The starting design is a 73-residue minibinder with three helices, all of which rest against its target, a bacterial SCP2 domain-containing protein.

Target sequence: MSSRAAPPDDISPESFFTNWVPAAVASDPSRRDRLGASAHDLEFTLEGEGGGVFGVHIADGAVRGSVGALEHADLRVRLDVSTWRALNRGELSAPEAFLRRRVHLRGNLFLAVKLHVILG

Starting binder sequence: LDPFTEALVEQARNHPESRRNMERDVALLERMERRLEREVRETGSEAARRALEETRGELRLYRQVRAEAARRS

Computed backbone of the complex, before any changes:
């Protein structure tokens, strides 16, 4: 089951990755079930003003966030801050963002499917 | 196929570790589907129905990728 709650419109990227996402996963049993026993590290680079580089760490049915580049990542995601906000607000869909090259993915693309279920 | 699904097919064909991870997820999703089908049948829960719909959608995608990757082999 996917949560329909959106993050606050003005949430910072750091708060989103380190607080909001982990809490959203922890509060939703179906998201925890979907993660299973898999362990993965994902890196997000948000370009532009107010952006940064963040990690998302999946393990034991939970998610943890970090600040800074990862030495190793199973998937690296790159997008502008404006694209990230449009996605959070439901103004742009993840498939459309990929099609229009607003989001760039490198690594294990099947993890992007898992992220969509968790985040979207 | 849309561009993202095409990319998944190519990755499943070319990267055994990614394919193995996909198959592990398929097995998980099939177990979730059976549990959710039972829950919907027994309770009528709207949350369970939505989760079942999502699970089935993800399974459809992975099964499409698996079939197409096999066809191109």
């Amino acid at each position: 089951m996917s949560s329909r709650a959106a993050p606050p419109d003005d949430i910072s990227p750091e708060s989103f990755f380190t607080n909001w996402v982990p809490a959203a996963v922890a509060s939703d049993p179906s998201r925890r079930d979907r993660l299973g026993a898999s362990a993965h590290d994902l890196e997000f680079t948000l370009e532009g003003e107010g952006g940064g580089v963040f990690g998302v760490h999946i393990a034991d049915g939970a998610v943890r966030g970090s600040v800074g580049a990862l030495e190793h990542a199973d998937l690296r995601v790159r997008l502008d801050v404006s694209t990230w906000r449009a996605l959070n607000r439901g103004e742009l869909s993840a498939p459309e963002a990929f099609l229009r090259r607003r989001v760039h993915l490198r690594g294990n693309l099947f993890l992007a499917v898992k992220l969509h279920v968790i985040l979207g | 196929l849309d561009p993202f699904t095409e990319a998944l097919v190519e990755q499943a064909r070319n990267h055994p570790e990614s394919r193995r991870n996909m198959e592990r997820d398929v097995a998980l999703l099939e177990r979730m589907e059976r549990r959710l089908e039972r829950e919907v049948r027994e309770t009528g829960s709207e949350a369970a129905r939505r989760a079942l719909e999502e699970t089935r959608g993800e399974l459809r995608l992975y099964r499409q990728v698996r079939a197409e990757a096999a066809r191109r082999s």

Binder helix 1 lies across a hydrophobic patch formed by the target's F98, L99, L109, F110 and V113. Helix 2 runs from F110 toward the target's charged D33, R34 and K114, and helix 3 meets R34, F110 and V113.

Every structure and binding effect here comes from computation, not from experiment. Each variant makes one mutation in the template, the best binder design up to that point.

## F4K in helix 1

Is binding lost with F4K?

Prediction: Yes, binding declines sharply.

The binder's F4 rests against the target's F98 and V113. With lysine, no reliable pose emerges. The likely problem is that a flexible, charged chain replaces an aromatic ring in greasy surroundings.

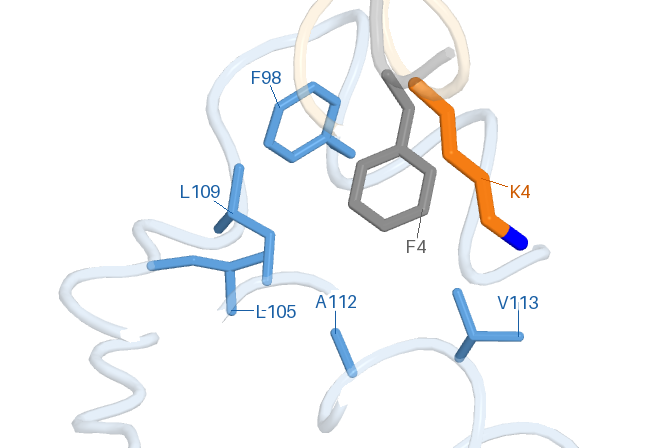
F4K laid onto the template's pose near target F98, L109 and V113, with the old side chain gray, the new one orange and target residues blue. The close-ups each come from a single predicted structure, whose polar contacts are dashed; the discussion ignores those that don't recur across predictions.

## A12Y in helix 1

How would you describe the impact of A12Y on binding?

Prediction: Positive, most likely.

Alanine and tyrosine both touch the target's F110. The partner is unchanged, but a ring can cover more of it than a methyl group can, which may explain the gain. A12Y joins the template.

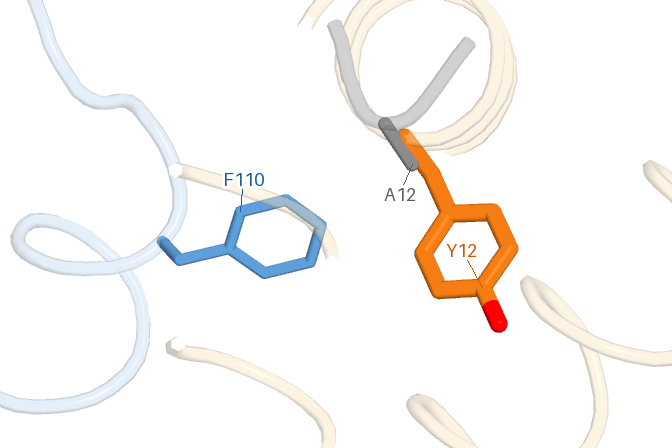
A12Y beside the target's F110.

## S18R in helix 2

Does the S18R variant still hold onto the target as well as before?

Prediction: No, it holds on far less well.

The binder's S18 sits against the target's F110, and the arginine variant has no dependable pose. A positive charge may be hard to accommodate beside that nonpolar ring.

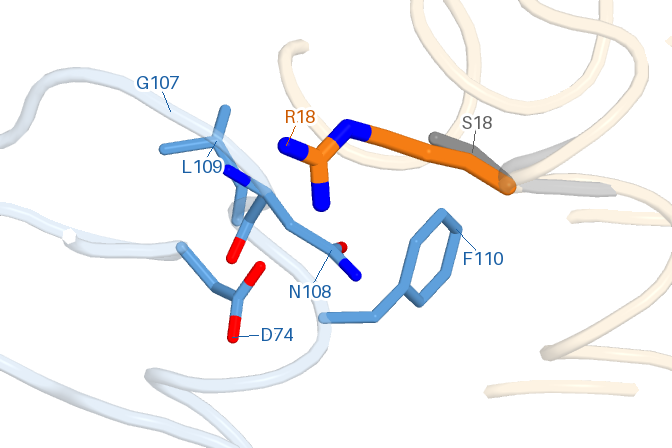
S18R laid onto the template's pose near target G107, N108 and F110.

## L8M in helix 1

Is binding lost with L8M?

Prediction: Yes, binding declines.

Methionine keeps leucine's contacts with the target's L109, F110 and V113, and the binder's F4 even picks up target L105 and L109. The contacts therefore don't explain the decline. Perhaps branched leucine fits more snugly than flexible methionine.

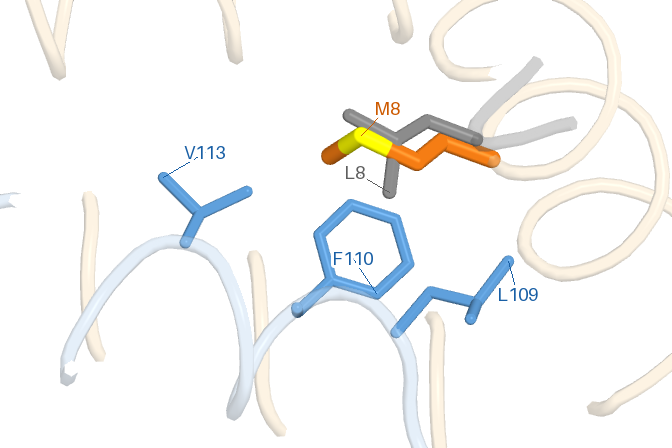
L8M among the target's L109, F110 and V113.

## R35L in helix 2

How would you describe the impact of R35L on binding?

Prediction: Strongly negative, most likely.

The binder's R35 forms a salt bridge with the target's D33. Leucine has no charge to offer that acid, and the variant finds no convincing pose, suggesting that the pairing helps position the binder.

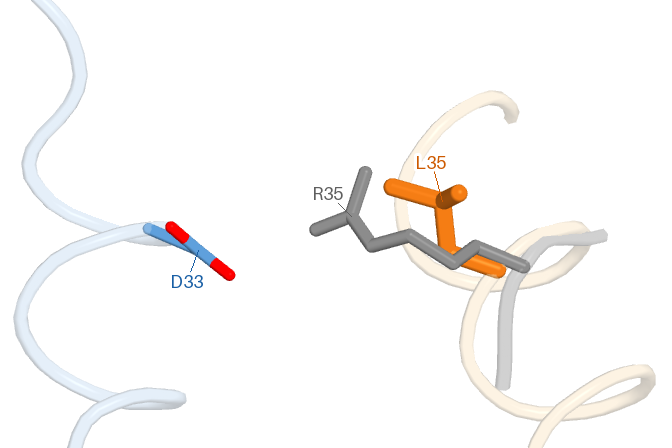
R35L laid onto the template's pose beside target D33.

## E54D in helix 3

Does the E54D variant still hold onto the target as well as before?

Prediction: Yes, about as well.

In the template, E54 makes a salt bridge with R4, in a target loop. The shorter aspartate gives this up and only grazes target R34, while the binder's E58 loses touch with target V113. Neither contact seems essential. The template keeps E54.

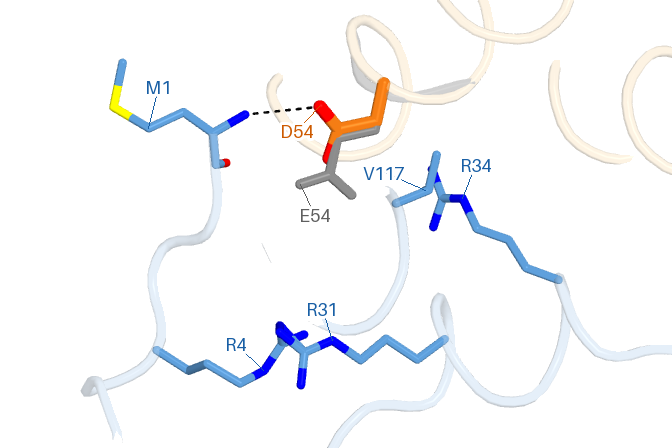
E54D with nearby target residues, including R4 and R34.

## L8Q in helix 1

Is binding lost with L8Q?

Prediction: Yes, binding falls steeply.

Glutamine puts a polar amide where leucine meets the target's L109, F110 and V113, and the pose becomes uncertain. Alongside the milder decline with methionine, this suggests that the position needs hydrophobicity first and the right shape second.

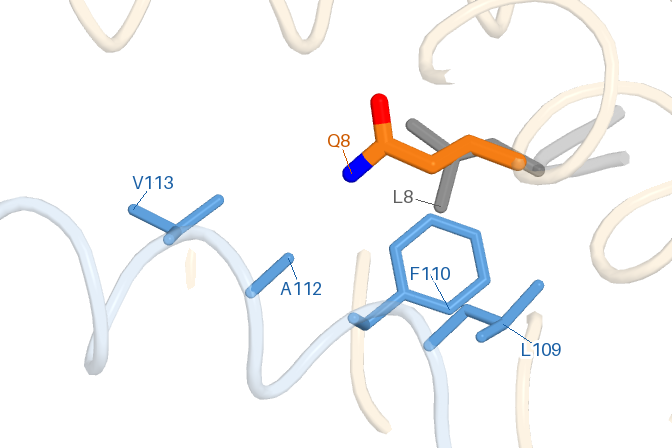
L8Q near the target's L109, F110 and V113.

## V65S in helix 3

How would you describe the impact of V65S on binding?

Prediction: Very negative, most likely.

The binder's V65 is another side chain leaning on the target's F110. With serine, the complex cannot be placed with confidence. A small hydroxyl-bearing side chain probably makes a poor substitute for valine's nonpolar bulk against the ring.

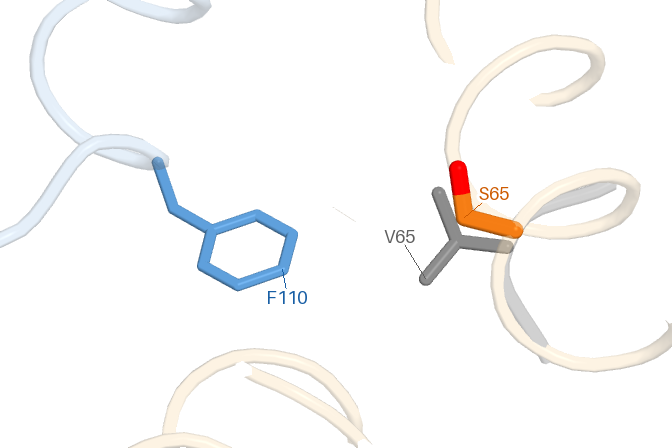
V65S laid onto the template's pose beside target F110.

## D25L in helix 2

Does the D25L variant still hold onto the target as well as before?

Prediction: No, its hold is much weaker.

The template's D25 pairs with the target's K114 in a salt bridge. Leucine makes no lasting contact with the target, and the binder's S18 also slips off target F110. Removing the charge seems to loosen helix 2 beyond the mutated site.

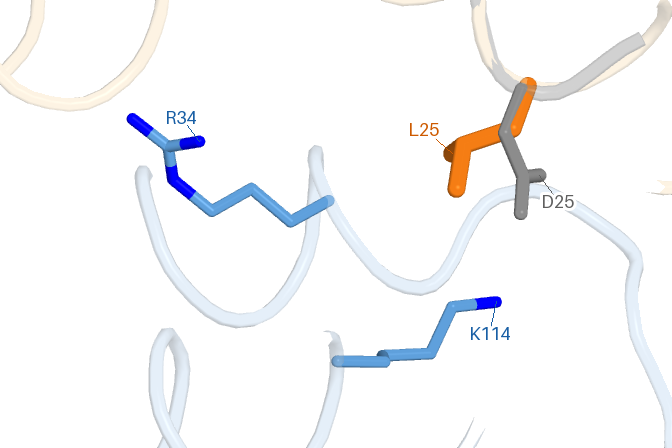
D25L near the target's R34 and K114.

## R35I in helix 2

Is binding lost with R35I?

Prediction: Yes, binding drops heavily.

Like leucine, isoleucine cannot replace the salt bridge to the target's D33, and again no trustworthy pose appears. The same result from two differently shaped hydrophobic residues points to the missing charge as the cause.

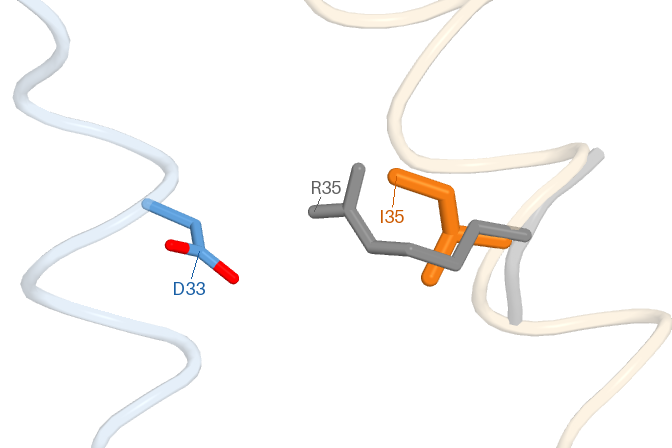
R35I laid onto the template's pose beside target D33.

## L61M in helix 3

How would you describe the impact of L61M on binding?

Prediction: Negative, most likely.

Leucine and methionine both contact the target's V113, but in the variant the binder's E58 no longer does. That contact also vanishes with E54D at no apparent cost, so it is a weak explanation. As at position 8, leucine's shape may simply fit better.

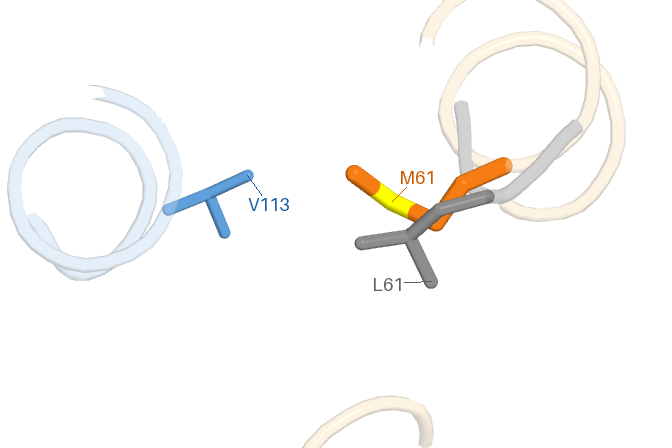
L61M beside the target's V113.

## N21E in helix 2

Does the N21E variant still hold onto the target as well as before?

Prediction: Yes, and even better.

The binder's N21 only brushes the target's N108. Glutamate, longer and negatively charged, hydrogen bonds to target H40 and N108 and forms a salt bridge with K114. Reaching these polar partners plausibly accounts for the gain. N21E joins A12Y in the template.

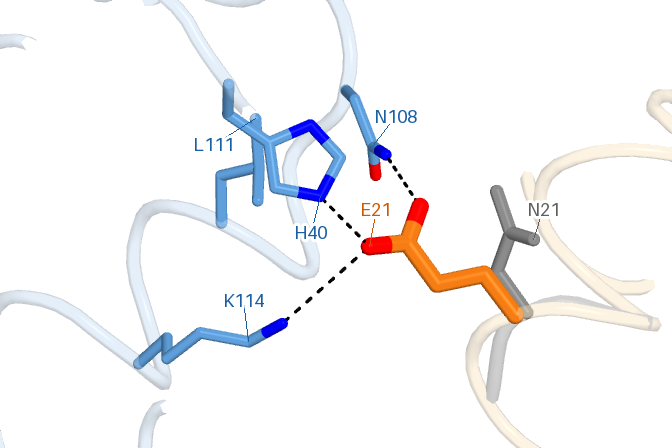
N21E among the target's H40, N108 and K114.

## F4Y in helix 1

Is binding lost with F4Y?

Prediction: Yes, binding weakens.

In the current template, F4 nestles among the target's F98, L105, A112 and V113. Tyrosine loses L105, keeps the others and hydrogen bonds to the target backbone at L109 and V113. Those bonds may not repay the cost of taking a hydroxyl out of water. As with lysine, added polarity seems to suit this site poorly.

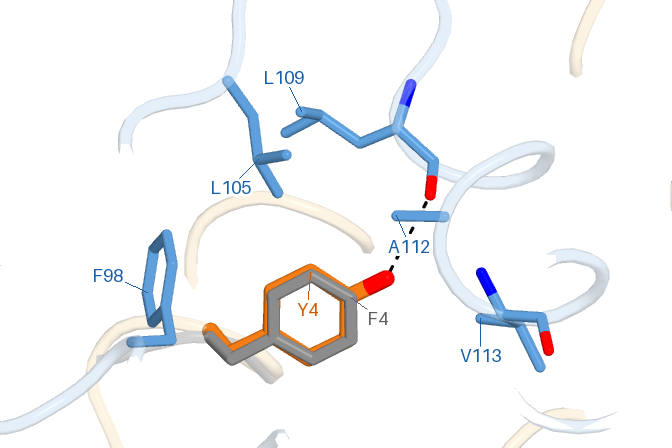
F4Y among the target's F98, L105, L109, A112 and V113.

## D25I in helix 2

How would you describe the impact of D25I on binding?

Prediction: Severely negative, most likely.

The binder's D25 now has salt bridges to both R34 and K114 on the target, whereas isoleucine merely skims target F110. The binder's E21 also loses its hydrogen bond to target N108, and F4 its contact with target A112. Together with D25L, this argues for an acid between the two positive side chains.

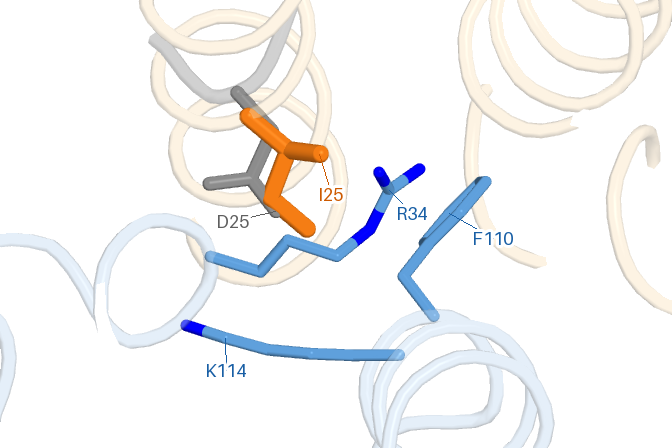
D25I near the target's R34, F110 and K114.

## E46Y in helix 3

Does the E46Y variant still hold onto the target as well as before?

Prediction: Yes, much as before.

The binder's E46 makes only glancing contact with the target's M1, and tyrosine finds no steady partner. A large ring presumably adds little when there is nothing to rest on. The template is unchanged.

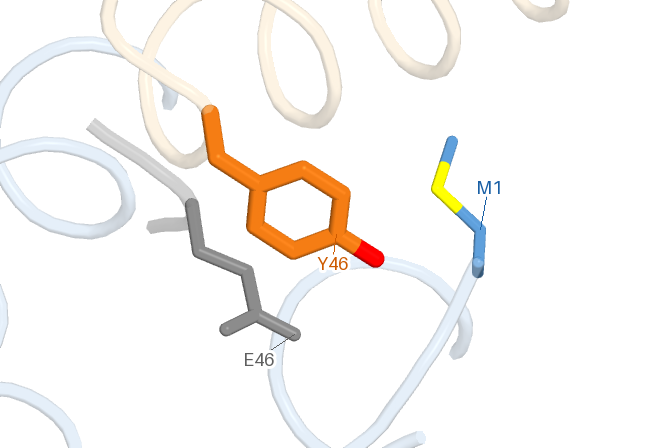
E46Y shown with the target's M1.

## E46I in helix 3

Is binding lost with E46I?

Prediction: No, it's preserved.

Isoleucine gives up the faint contact with target M1 and settles against nothing else on the target. Elsewhere, the binder's D25 packs against target R34, with no evident benefit. The mutation is not carried forward.

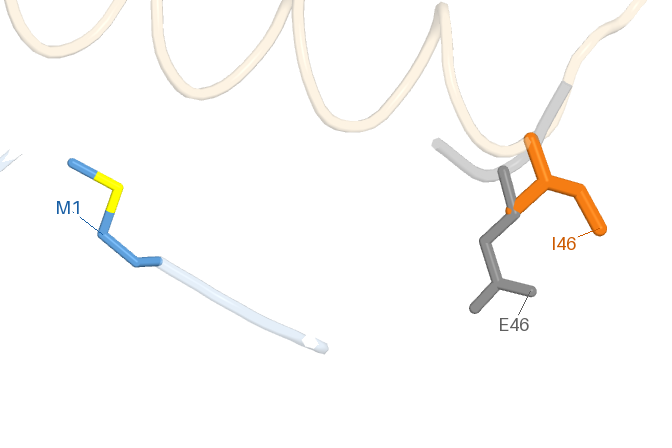
E46I shown with the target's M1.

## E46S in helix 3

How would you describe the impact of E46S on binding?

Prediction: Negligible, most likely.

Serine also has no stable contact with the target. Aromatic, aliphatic and small polar replacements all fare about the same as glutamate, so position 46 appears to lie outside the working interface. E46 stays.

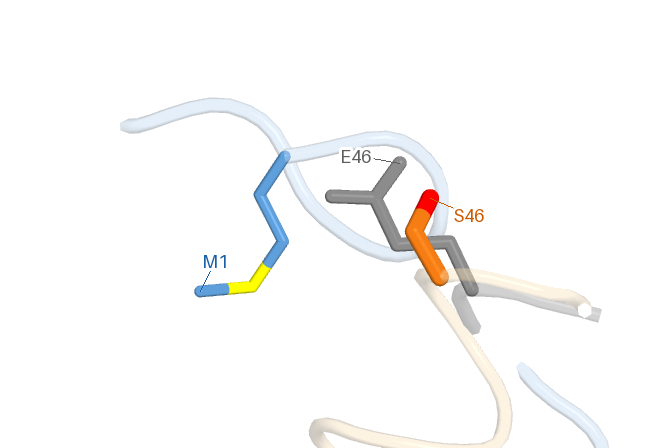
E46S shown with the target's M1.

## S18Y in helix 2

Does the S18Y variant still hold onto the target as well as before?

Prediction: Yes, and better still.

Serine touches only the target's F110. Tyrosine keeps that contact and extends over the target's loop residues G107 and N108, although the binder's Q11 stops packing against N108. The broader coverage probably outweighs that loss. It also suggests that arginine's trouble here, on an earlier template, was charge or shape rather than size alone. S18Y joins the template.

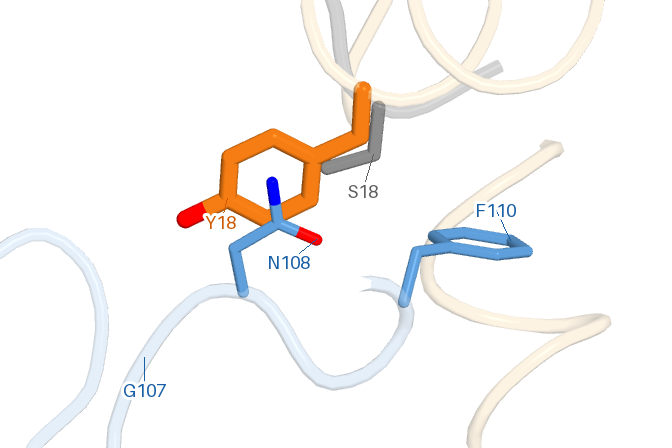
S18Y beside the target's G107, N108 and F110.

## The resulting design

The best design overall carries A12Y, S18Y and N21E. It is predicted to bind far better than the starting design, and its interface is modelled with confidence.

Final binder sequence: LDPFTEALVEQYRNHPEYRREMERDVALLERMERRLEREVRETGSEAARRALEETRGELRLYRQVRAEAARRS

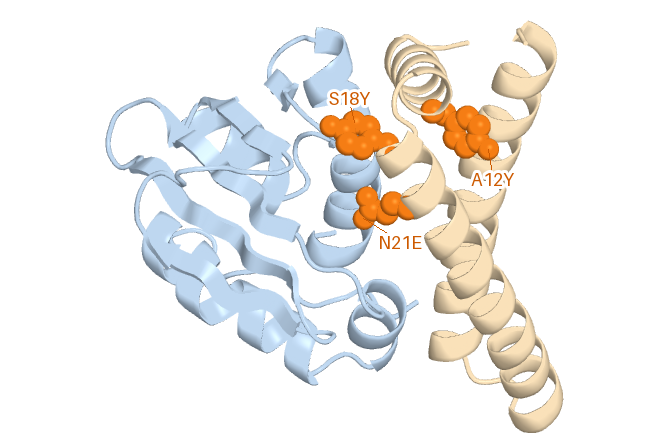
The whole final complex, with the target pale blue, the binder pale orange and the side chains that differ from the start as orange spheres.

## What this target wants

The predictions favor generous cover for the target's F110. Tyrosines at binder positions 12 and 18 each improve computed binding, joining L8, M22, Y62 and V65 around that ring. Arginine at 18 and serine at 65 are substitutions to avoid.

On the neighboring hydrophobic surface around target F98, L109 and V113, they favor phenylalanine at binder position 4 and leucine at 8 and 61. Even conservative swaps to tyrosine or methionine weaken predicted binding, and lysine at 4 or glutamine at 8 costs much more.

Along helix 2, they favor complementary charges: glutamate at 21 for the target's H40, N108 and K114, aspartate at 25 for R34 and K114, and arginine at 35 for D33. Leucine and isoleucine are best avoided at both 25 and 35.

Binder position 46 accepts every replacement tried, and 54 tolerates a shorter acid. The modelled interface depends far more on close nonpolar packing around the target's F110 and V113, with matched charges alongside.